# Side-chain replacements in a nanobody against NAA10

The target is NAA10, the catalytic subunit of the N-terminal acetyltransferase A complex.

Target sequence: MVCIRRATVDDLLAMQACNLMCLPENYQMKYYLYHILSWPQLLYVAEDYNGRIVGYVLAKMEEESNECHGHITSLAVLRTHRKLGLATKLMTAAQAAMEQVYEAEYVSLHVRRSNRAAFNLYTETLGYKINDVEAKYYADGEDAYDMRKNLKGKQNHHHAHGHHHHHGGGCCSGDAKVVETAQAVDGKAVSK

Starting nanobody, numbered sequentially along the chain: QVQLQESGGGSVQPGGSLTLSCAASGYTSSTRILGWFRQAPGKENEGVAAILDSNGRTTYADSVKGRFTISRDNAKDTVYLRMNSLKPEDTAIYYCASFEPPRGLSRFKDYWGQGTQVTVSS

Predicted structure:
Amino acid sequence: MVCIRRATVDDLLAMQACNLMCLPENYQMKYYLYHILSWPQLLYVAEDYNGRIVGYVLAKMEEESNECHGHITSLAVLRTHRKLGLATKLMTAAQAAMEQVYEAEYVSLHVRRSNRAAFNLYTETLGYKINDVEAKYYADGEDAYDMRKNLKGKQNHHHAHGHHHHHGGGCCSGDAKVVETAQAVDGKAVSK
Amino acid sequence: QVQLQESGGGSVQPGGSLTLSCAASGYTSSTRILGWFRQAPGKENEGVAAILDSNGRTTYADSVKGRFTISRDNAKDTVYLRMNSLKPEDTAIYYCASFEPPRGLSRFKDYWGQGTQVTVSS
């Protein structure tokens, strides 16, 4: 039995622990604090029946973009709990909040070109499309797909989508540097 | 240059109250986390309370929830920590801090005050 819920400040250490077990891209605690204070509705955890955090999504709104959009900073599910639809549920909760609370027009993320499972999740299950390929985006030199999904009512997904989502107005200003910011939080991140 | 100056520390008996103030100057951005941290002798620095300047949202350490309140005067660059029901365990040097999130490829910019002593003893 795994429940998807909004994260609280008490979850941040467990989210970081899950991140450390799942991904080479790690973040300082103050970056988690920045996320939860700035966009508390965009952080979700998957919690098992013992209260253990087995997955999370860390997401934000772009502050310095001329466009109103969200960004998925990090998504992870422990290997023991994969293939249960948890990643889809976490992403869906964050994306719904981006649209409903912040009126985001689209959401973006980066994914390793070699990560076929994540790529298939984003394209086949979640409806993301490739926007760009960013060479040597990751610290080890691997390229990333820059991917986007529209959240507002252009009717791009009349059939599978089916729900009446809100359209958004403007966000805080800024640009797409937020992606690099998520990678650069501790100062050892790859510069691109 | 960001400058932070704490005041309001002192000695109180258990169950007493104090309010700390942190005067801030030199900010060029409203996107920052303002916080109170404390360090007891021989212990690591720990977070007590934080507030995000841009929206006023707050968070607290479990050990102080319900007893301490962080607040900010929007018209003056001053952050407060109201401390009620003080315990001997709250004895520490209390520091005001400001953290500016990364812009582009930079790190967080951390600014710290000099600290103010709070002593709770019978």

All structures and binding effects described here come from computation rather than measurement.

1. The first variant is I33→Y/L52→Y. The binder's I33, in CDR1, rests against target L33, Y34 and L37, while L52, in CDR2, lies against target L37 and S38. According to the prediction, the pair makes the binder worse at holding the target, so the starting design remains the running best. No reliable bound structure emerges. The rings may be too bulky this close to the target helix, though neither replacement can be blamed separately here.

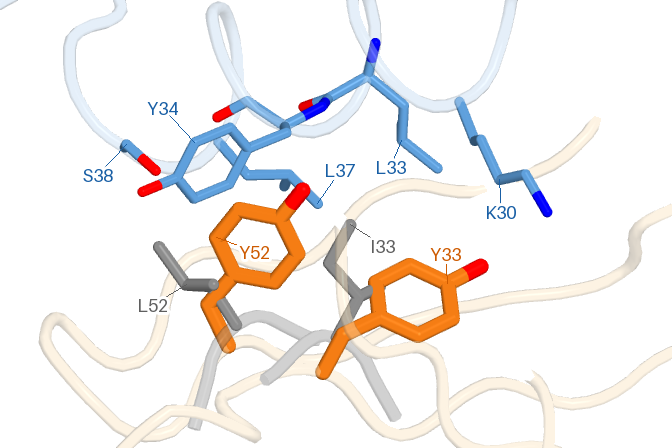
I33→Y/L52→Y is laid onto the earlier pose near target K30, L33, Y34, L37 and S38, with old side chains gray, new ones orange and target residues blue. These views use one predicted model apiece and draw its polar contacts as dashes; the text follows the consensus of the predictions, so the two can differ.

2. R57→S shortens a CDR2 arginine that hydrogen-bonds to the backbone of target L37 and S38 and leans on target L37 and P40. In the model, the replacement seems to diminish affinity, and it is dropped. The variant's placement is uncertain, but serine is probably too short to reach the backbone that arginine engages.

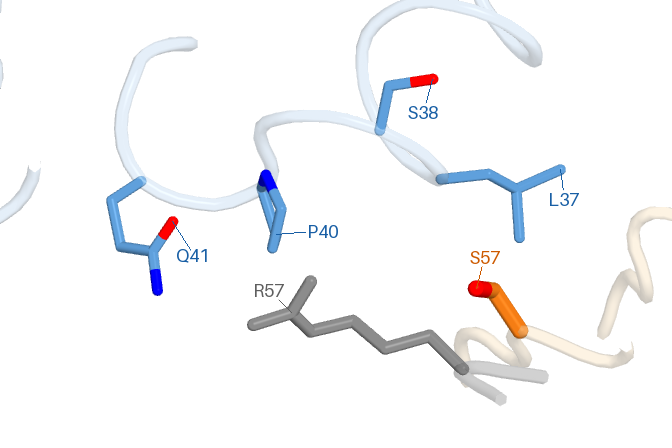
R57→S is shown beside target L37, S38, P40 and Q41.

3. D110→Y replaces the CDR3 aspartate that forms a salt bridge with target K30. It likely makes the nanobody a looser binder than the running best, as computed, and is set aside. The tyrosine's contacts cannot be assigned with confidence. Losing the negative charge that complements the lysine is a plausible cause.

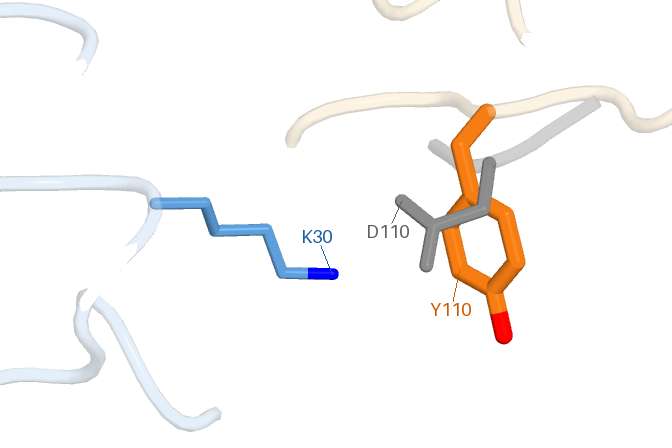
D110→Y is laid onto the earlier pose next to target K30.

4. R57→L puts a purely hydrophobic side chain where arginine bonds to the backbone of target L37 and S38. Against the running best, this variant loses on predicted affinity and is not kept. It too lacks a dependable pose. Leucine could offer packing but has no side-chain hydrogen-bond donor, which suggests that arginine's polar tip matters along with its reach.

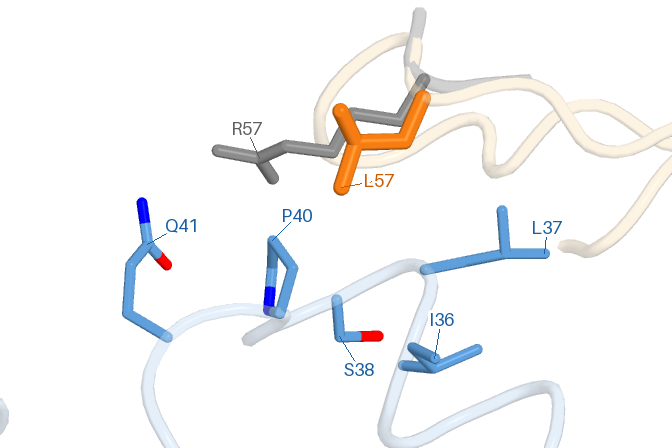
R57→L is laid onto the earlier pose near target I36, L37, S38 and P40.

5. Consider L52→A, which trims the CDR2 leucine lying against target L37 and S38. It tends to worsen modelled binding, and the starting design stands. The complex is too uncertain to inspect, but a methyl group probably covers too little of the hydrophobic surface around target L37.

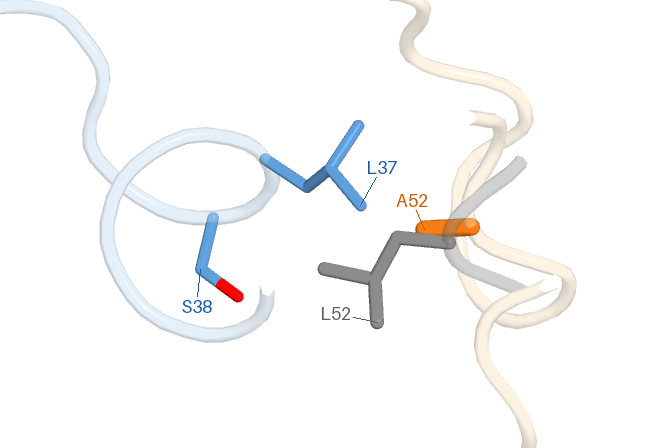
L52→A appears with target L37 and S38.

6. A50→Y/T59→L alters two CDR2 residues: A50 only grazes target L33 and L37, and T59 contacts target L37. The prediction is that the pair makes the binder better at holding the target, and it becomes the running best. The pose adjusts, with Y50 settling on target L33 and L59 spanning target V9 and L37. The larger side chains plausibly bury more of this hydrophobic patch, although their separate contributions are unknown.

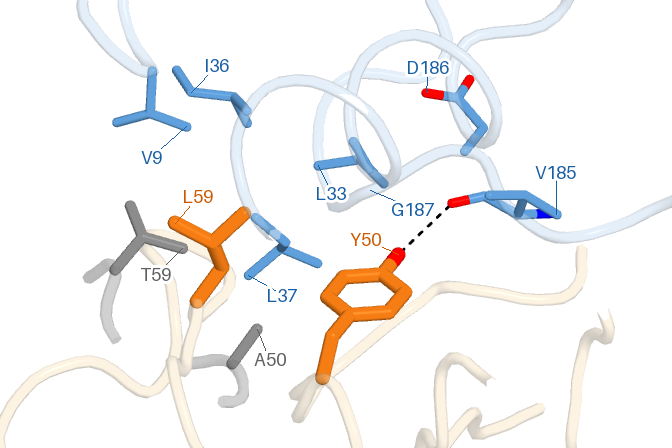
A50→Y/T59→L is shown with target residues including V9, L33, I36 and L37.

7. F108→I changes a CDR3 phenylalanine that lies across target K30, Y31 and Y34. The replacement seems to diminish computed affinity sharply and is discarded. No trustworthy pose is available to explain why. One possibility is that isoleucine, which branches close to the backbone, fits this part of the loop poorly while giving up the ring's contacts.

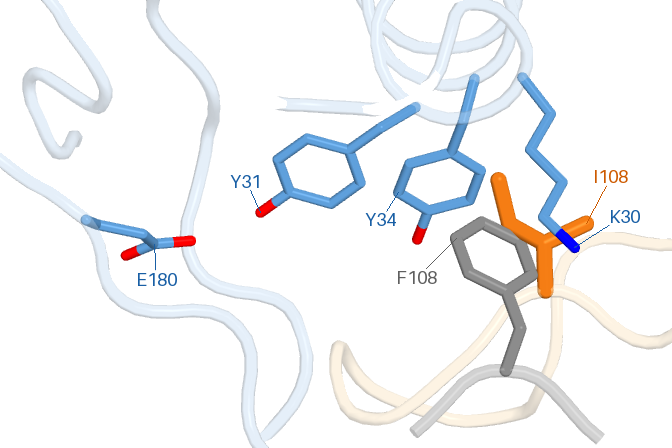
F108→I is shown near target K30, Y31 and Y34.

8. L52→Y, now made alone, replaces the leucine touching target L37 and S38. Relative to the running best, the result is predicted to be a much looser binder, so leucine stays. Tyrosine meets the same target residues, but the nanobody sits differently. The contacts alone do not explain the loss; taken with the alanine variant, it suggests a space suited to a side chain of leucine's size.

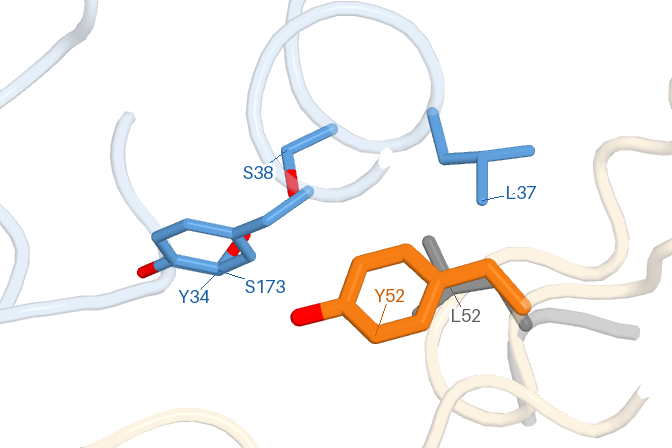
L52→Y appears beside target Y34, L37 and S38.

9. P101→F exchanges the CDR3 proline resting on target Y34 for an aromatic residue. Against the running best, the variant roughly ties on predicted affinity and is not adopted. F101 still meets target Y34. In the altered pose, binder L59 gains contact with target I36, while binder R103 loses its salt bridge to target E64. These changes may offset each other.

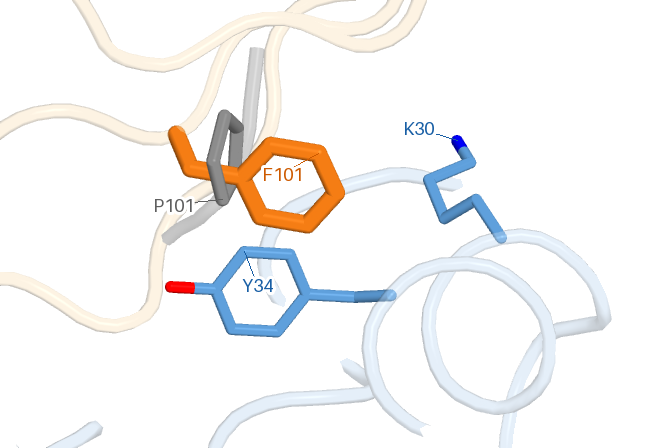
P101→F is shown near target K30 and Y34, with the old binder laid onto the new pose.

10. Consider R57→Y, at a position where the running best's arginine bonds to the backbone of target L37 and touches target L37 and P40. It tends to worsen computed binding, and arginine is retained. The binder moves, and tyrosine keeps only the packing against target L37. Serine, leucine and tyrosine all fall short, pointing to a need for arginine's combination of length, flexibility and hydrogen-bond donors.

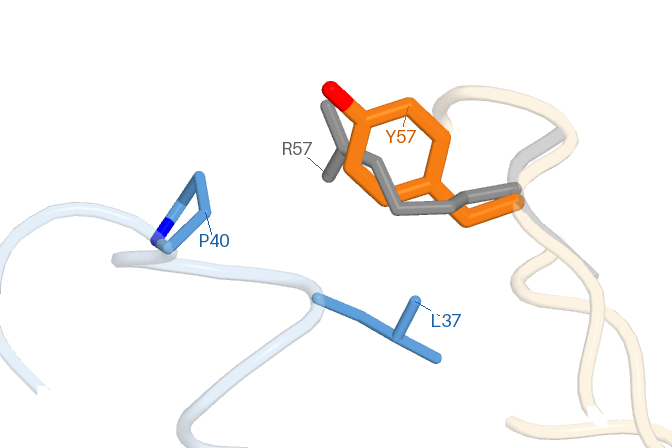
R57→Y is shown by target L37 and P40, with the old binder laid onto the new pose.

11. L59→R introduces a charge at the CDR2 position that covers target V9 and L37. According to the prediction, it makes the binder far worse at holding the target, and it is rejected. The model settles on no convincing arrangement. Burying a charged group against these nonpolar side chains would probably be costly.

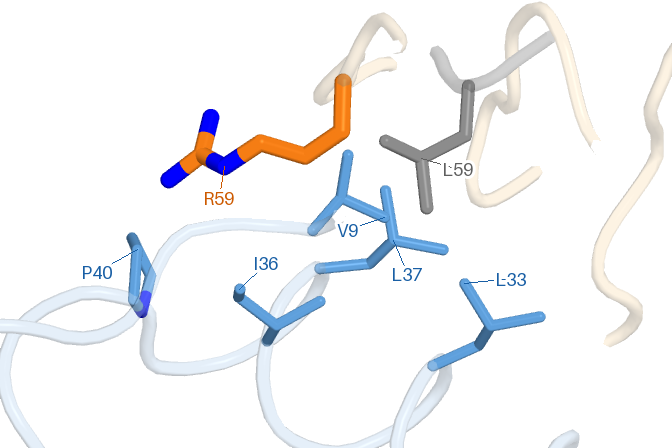
L59→R is shown among target V9, L33, I36, L37 and P40.

12. T31→L/L59→Y changes a CDR1 threonine that just brushes target Y34 and E63, together with the leucine on target V9 and L37. The pair seems to leave predicted affinity about intact, and the running best is unchanged. With the binder repositioned, L31 contacts target E63, Y59 contacts target V9 and L33, and binder I33 leaves target L37. Position 59 may accept more than one large, mostly nonpolar side chain, though the two replacements could mask each other.

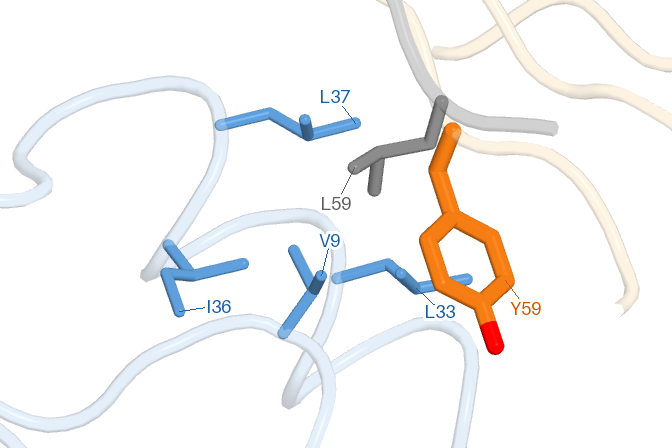
L59→Y is shown with target V9, L33, I36 and L37.

13. S30→G removes a CDR1 side chain that has no consistent contact with the target. As modelled, it likely makes the nanobody a tighter binder than the running best, and it is carried forward. The pose changes, yet glycine makes no lasting contact either, so direct interactions do not account for the gain. Added backbone freedom in CDR1 is one possible explanation.

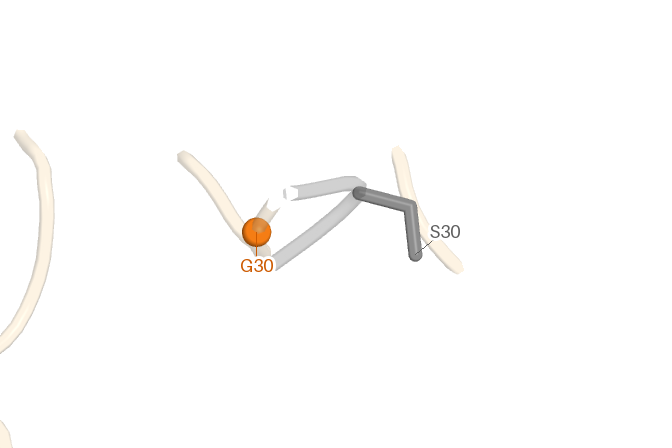
S30→G is shown with no target residue near enough to draw.

14. F108→G strips away the CDR3 ring that lies on target K30, Y31 and Y34. Against the running best, this variant wins on predicted affinity by a wide margin and takes its place. The G108 backbone hydrogen-bonds to target K30. The binder also reseats, so that Y50 gains target V9 and L37, and L52 gains target Y34. Since isoleucine is unfavorable here, the benefit probably comes from glycine's lack of bulk or its flexibility, which may let the loop approach the lysine and CDR2 pack more fully.

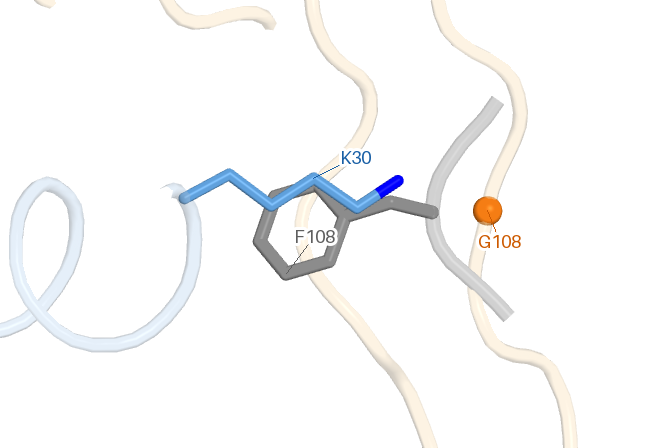
F108→G is shown at target K30, with the old binder laid onto the new pose.

15. Consider T31→I, at a CDR1 position that now only skims target Y34. It tends to leave modelled binding alone and is not taken up. Isoleucine makes equally marginal contact, and a salt bridge from binder R103 to target E64 appears without evident benefit. Position 31 seems too peripheral for extra hydrophobicity to help.

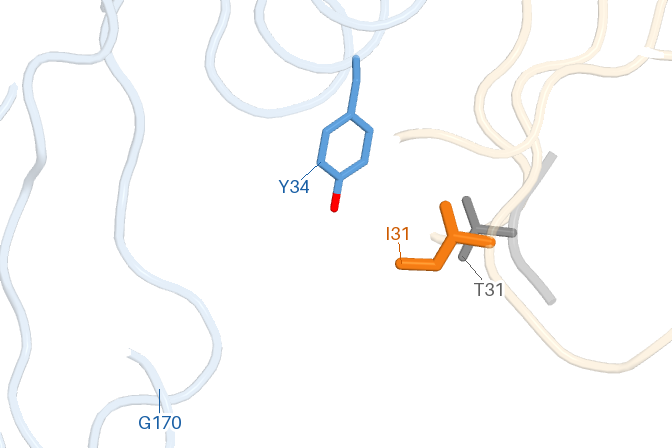
T31→I appears with target Y34 and G170.

16. N55→W/P102→M replaces a CDR2 asparagine that hydrogen-bonds to the backbone of target L37 and a CDR3 proline that sits against target K30 and Y31. The pair seems to diminish predicted affinity greatly, and neither is kept. In the shifted complex, W55 scarcely reaches target S38 and M102 only brushes target Y31. The backbone hydrogen bonds from binder E100 and R107 to target K30 also disappear. The cause could be the lost asparagine bond, the loss of a proline that shapes CDR3, or both.

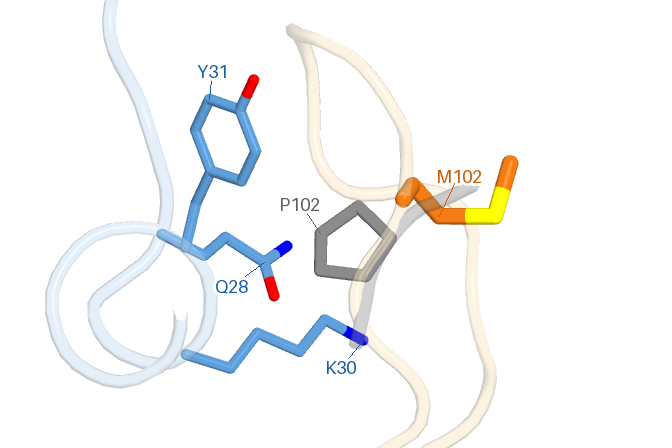
P102→M is shown near target Q28, K30 and Y31.

17. G108→D adds an acidic side chain to the glycine whose backbone bonds to target K30. The computed result is a far looser binder than the running best, so glycine remains. Aspartate does form a salt bridge with target K30, but the backbone bonds to that lysine from binder positions 108 and 107 are gone. The new charge pair apparently cannot compensate for disturbing the loop's backbone grip.

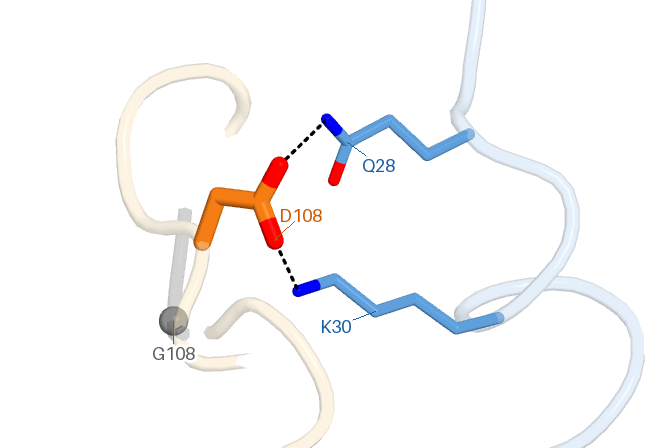
G108→D is shown beside target Q28 and K30.

The best design overall is variant 14, which carries S30→G/A50→Y/T59→L/F108→G. It is predicted to bind far better than the starting nanobody, and its interface is modelled with confidence.

Final sequence: QVQLQESGGGSVQPGGSLTLSCAASGYTSGTRILGWFRQAPGKENEGVAYILDSNGRTLYADSVKGRFTISRDNAKDTVYLRMNSLKPEDTAIYYCASFEPPRGLSRGKDYWGQGTQVTVSS

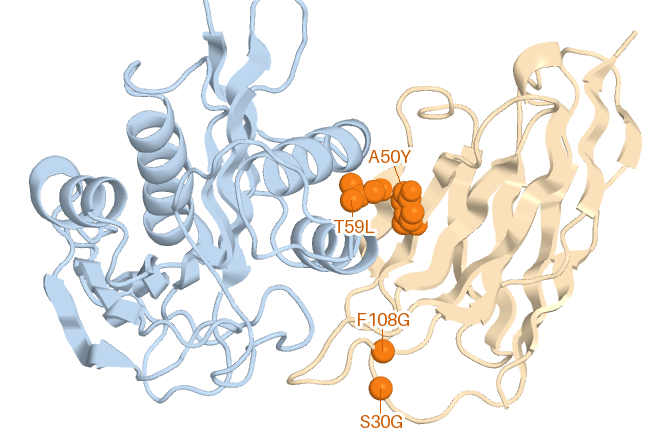
The whole final complex is shown with the target pale blue, the binder pale orange and the side chains that differ from the start as orange spheres.

The predictions favor a binder that covers the hydrophobic patch of target V9, L33, Y34, I36 and L37 with well-fitted side chains. Binder I33, Y50, L52 and L59 do this, with Y50 and L59 supported as a pair. Position 52 prefers leucine to either alanine or tyrosine, and position 59 is best kept large and mostly nonpolar, avoiding arginine. At the end of the helix, the backbone of target L37 and S38 calls for hydrogen-bond donors. Binder R57 outperforms every alternative tried, and N55 is worth keeping, though it is tested only in a double replacement.

Around target K30, the predictions favor a CDR3 loop that bonds through the backbone of E100, R107 and G108, with P102 packing alongside and D110 supplying the salt bridge. Glycine is preferred at binder position 108 and, for less clear reasons, at position 30, while enlarging binder residues 31 or 101 shows no advantage. Avoid giving up the D110 charge or placing a side chain at 108, even one whose charge complements the lysine.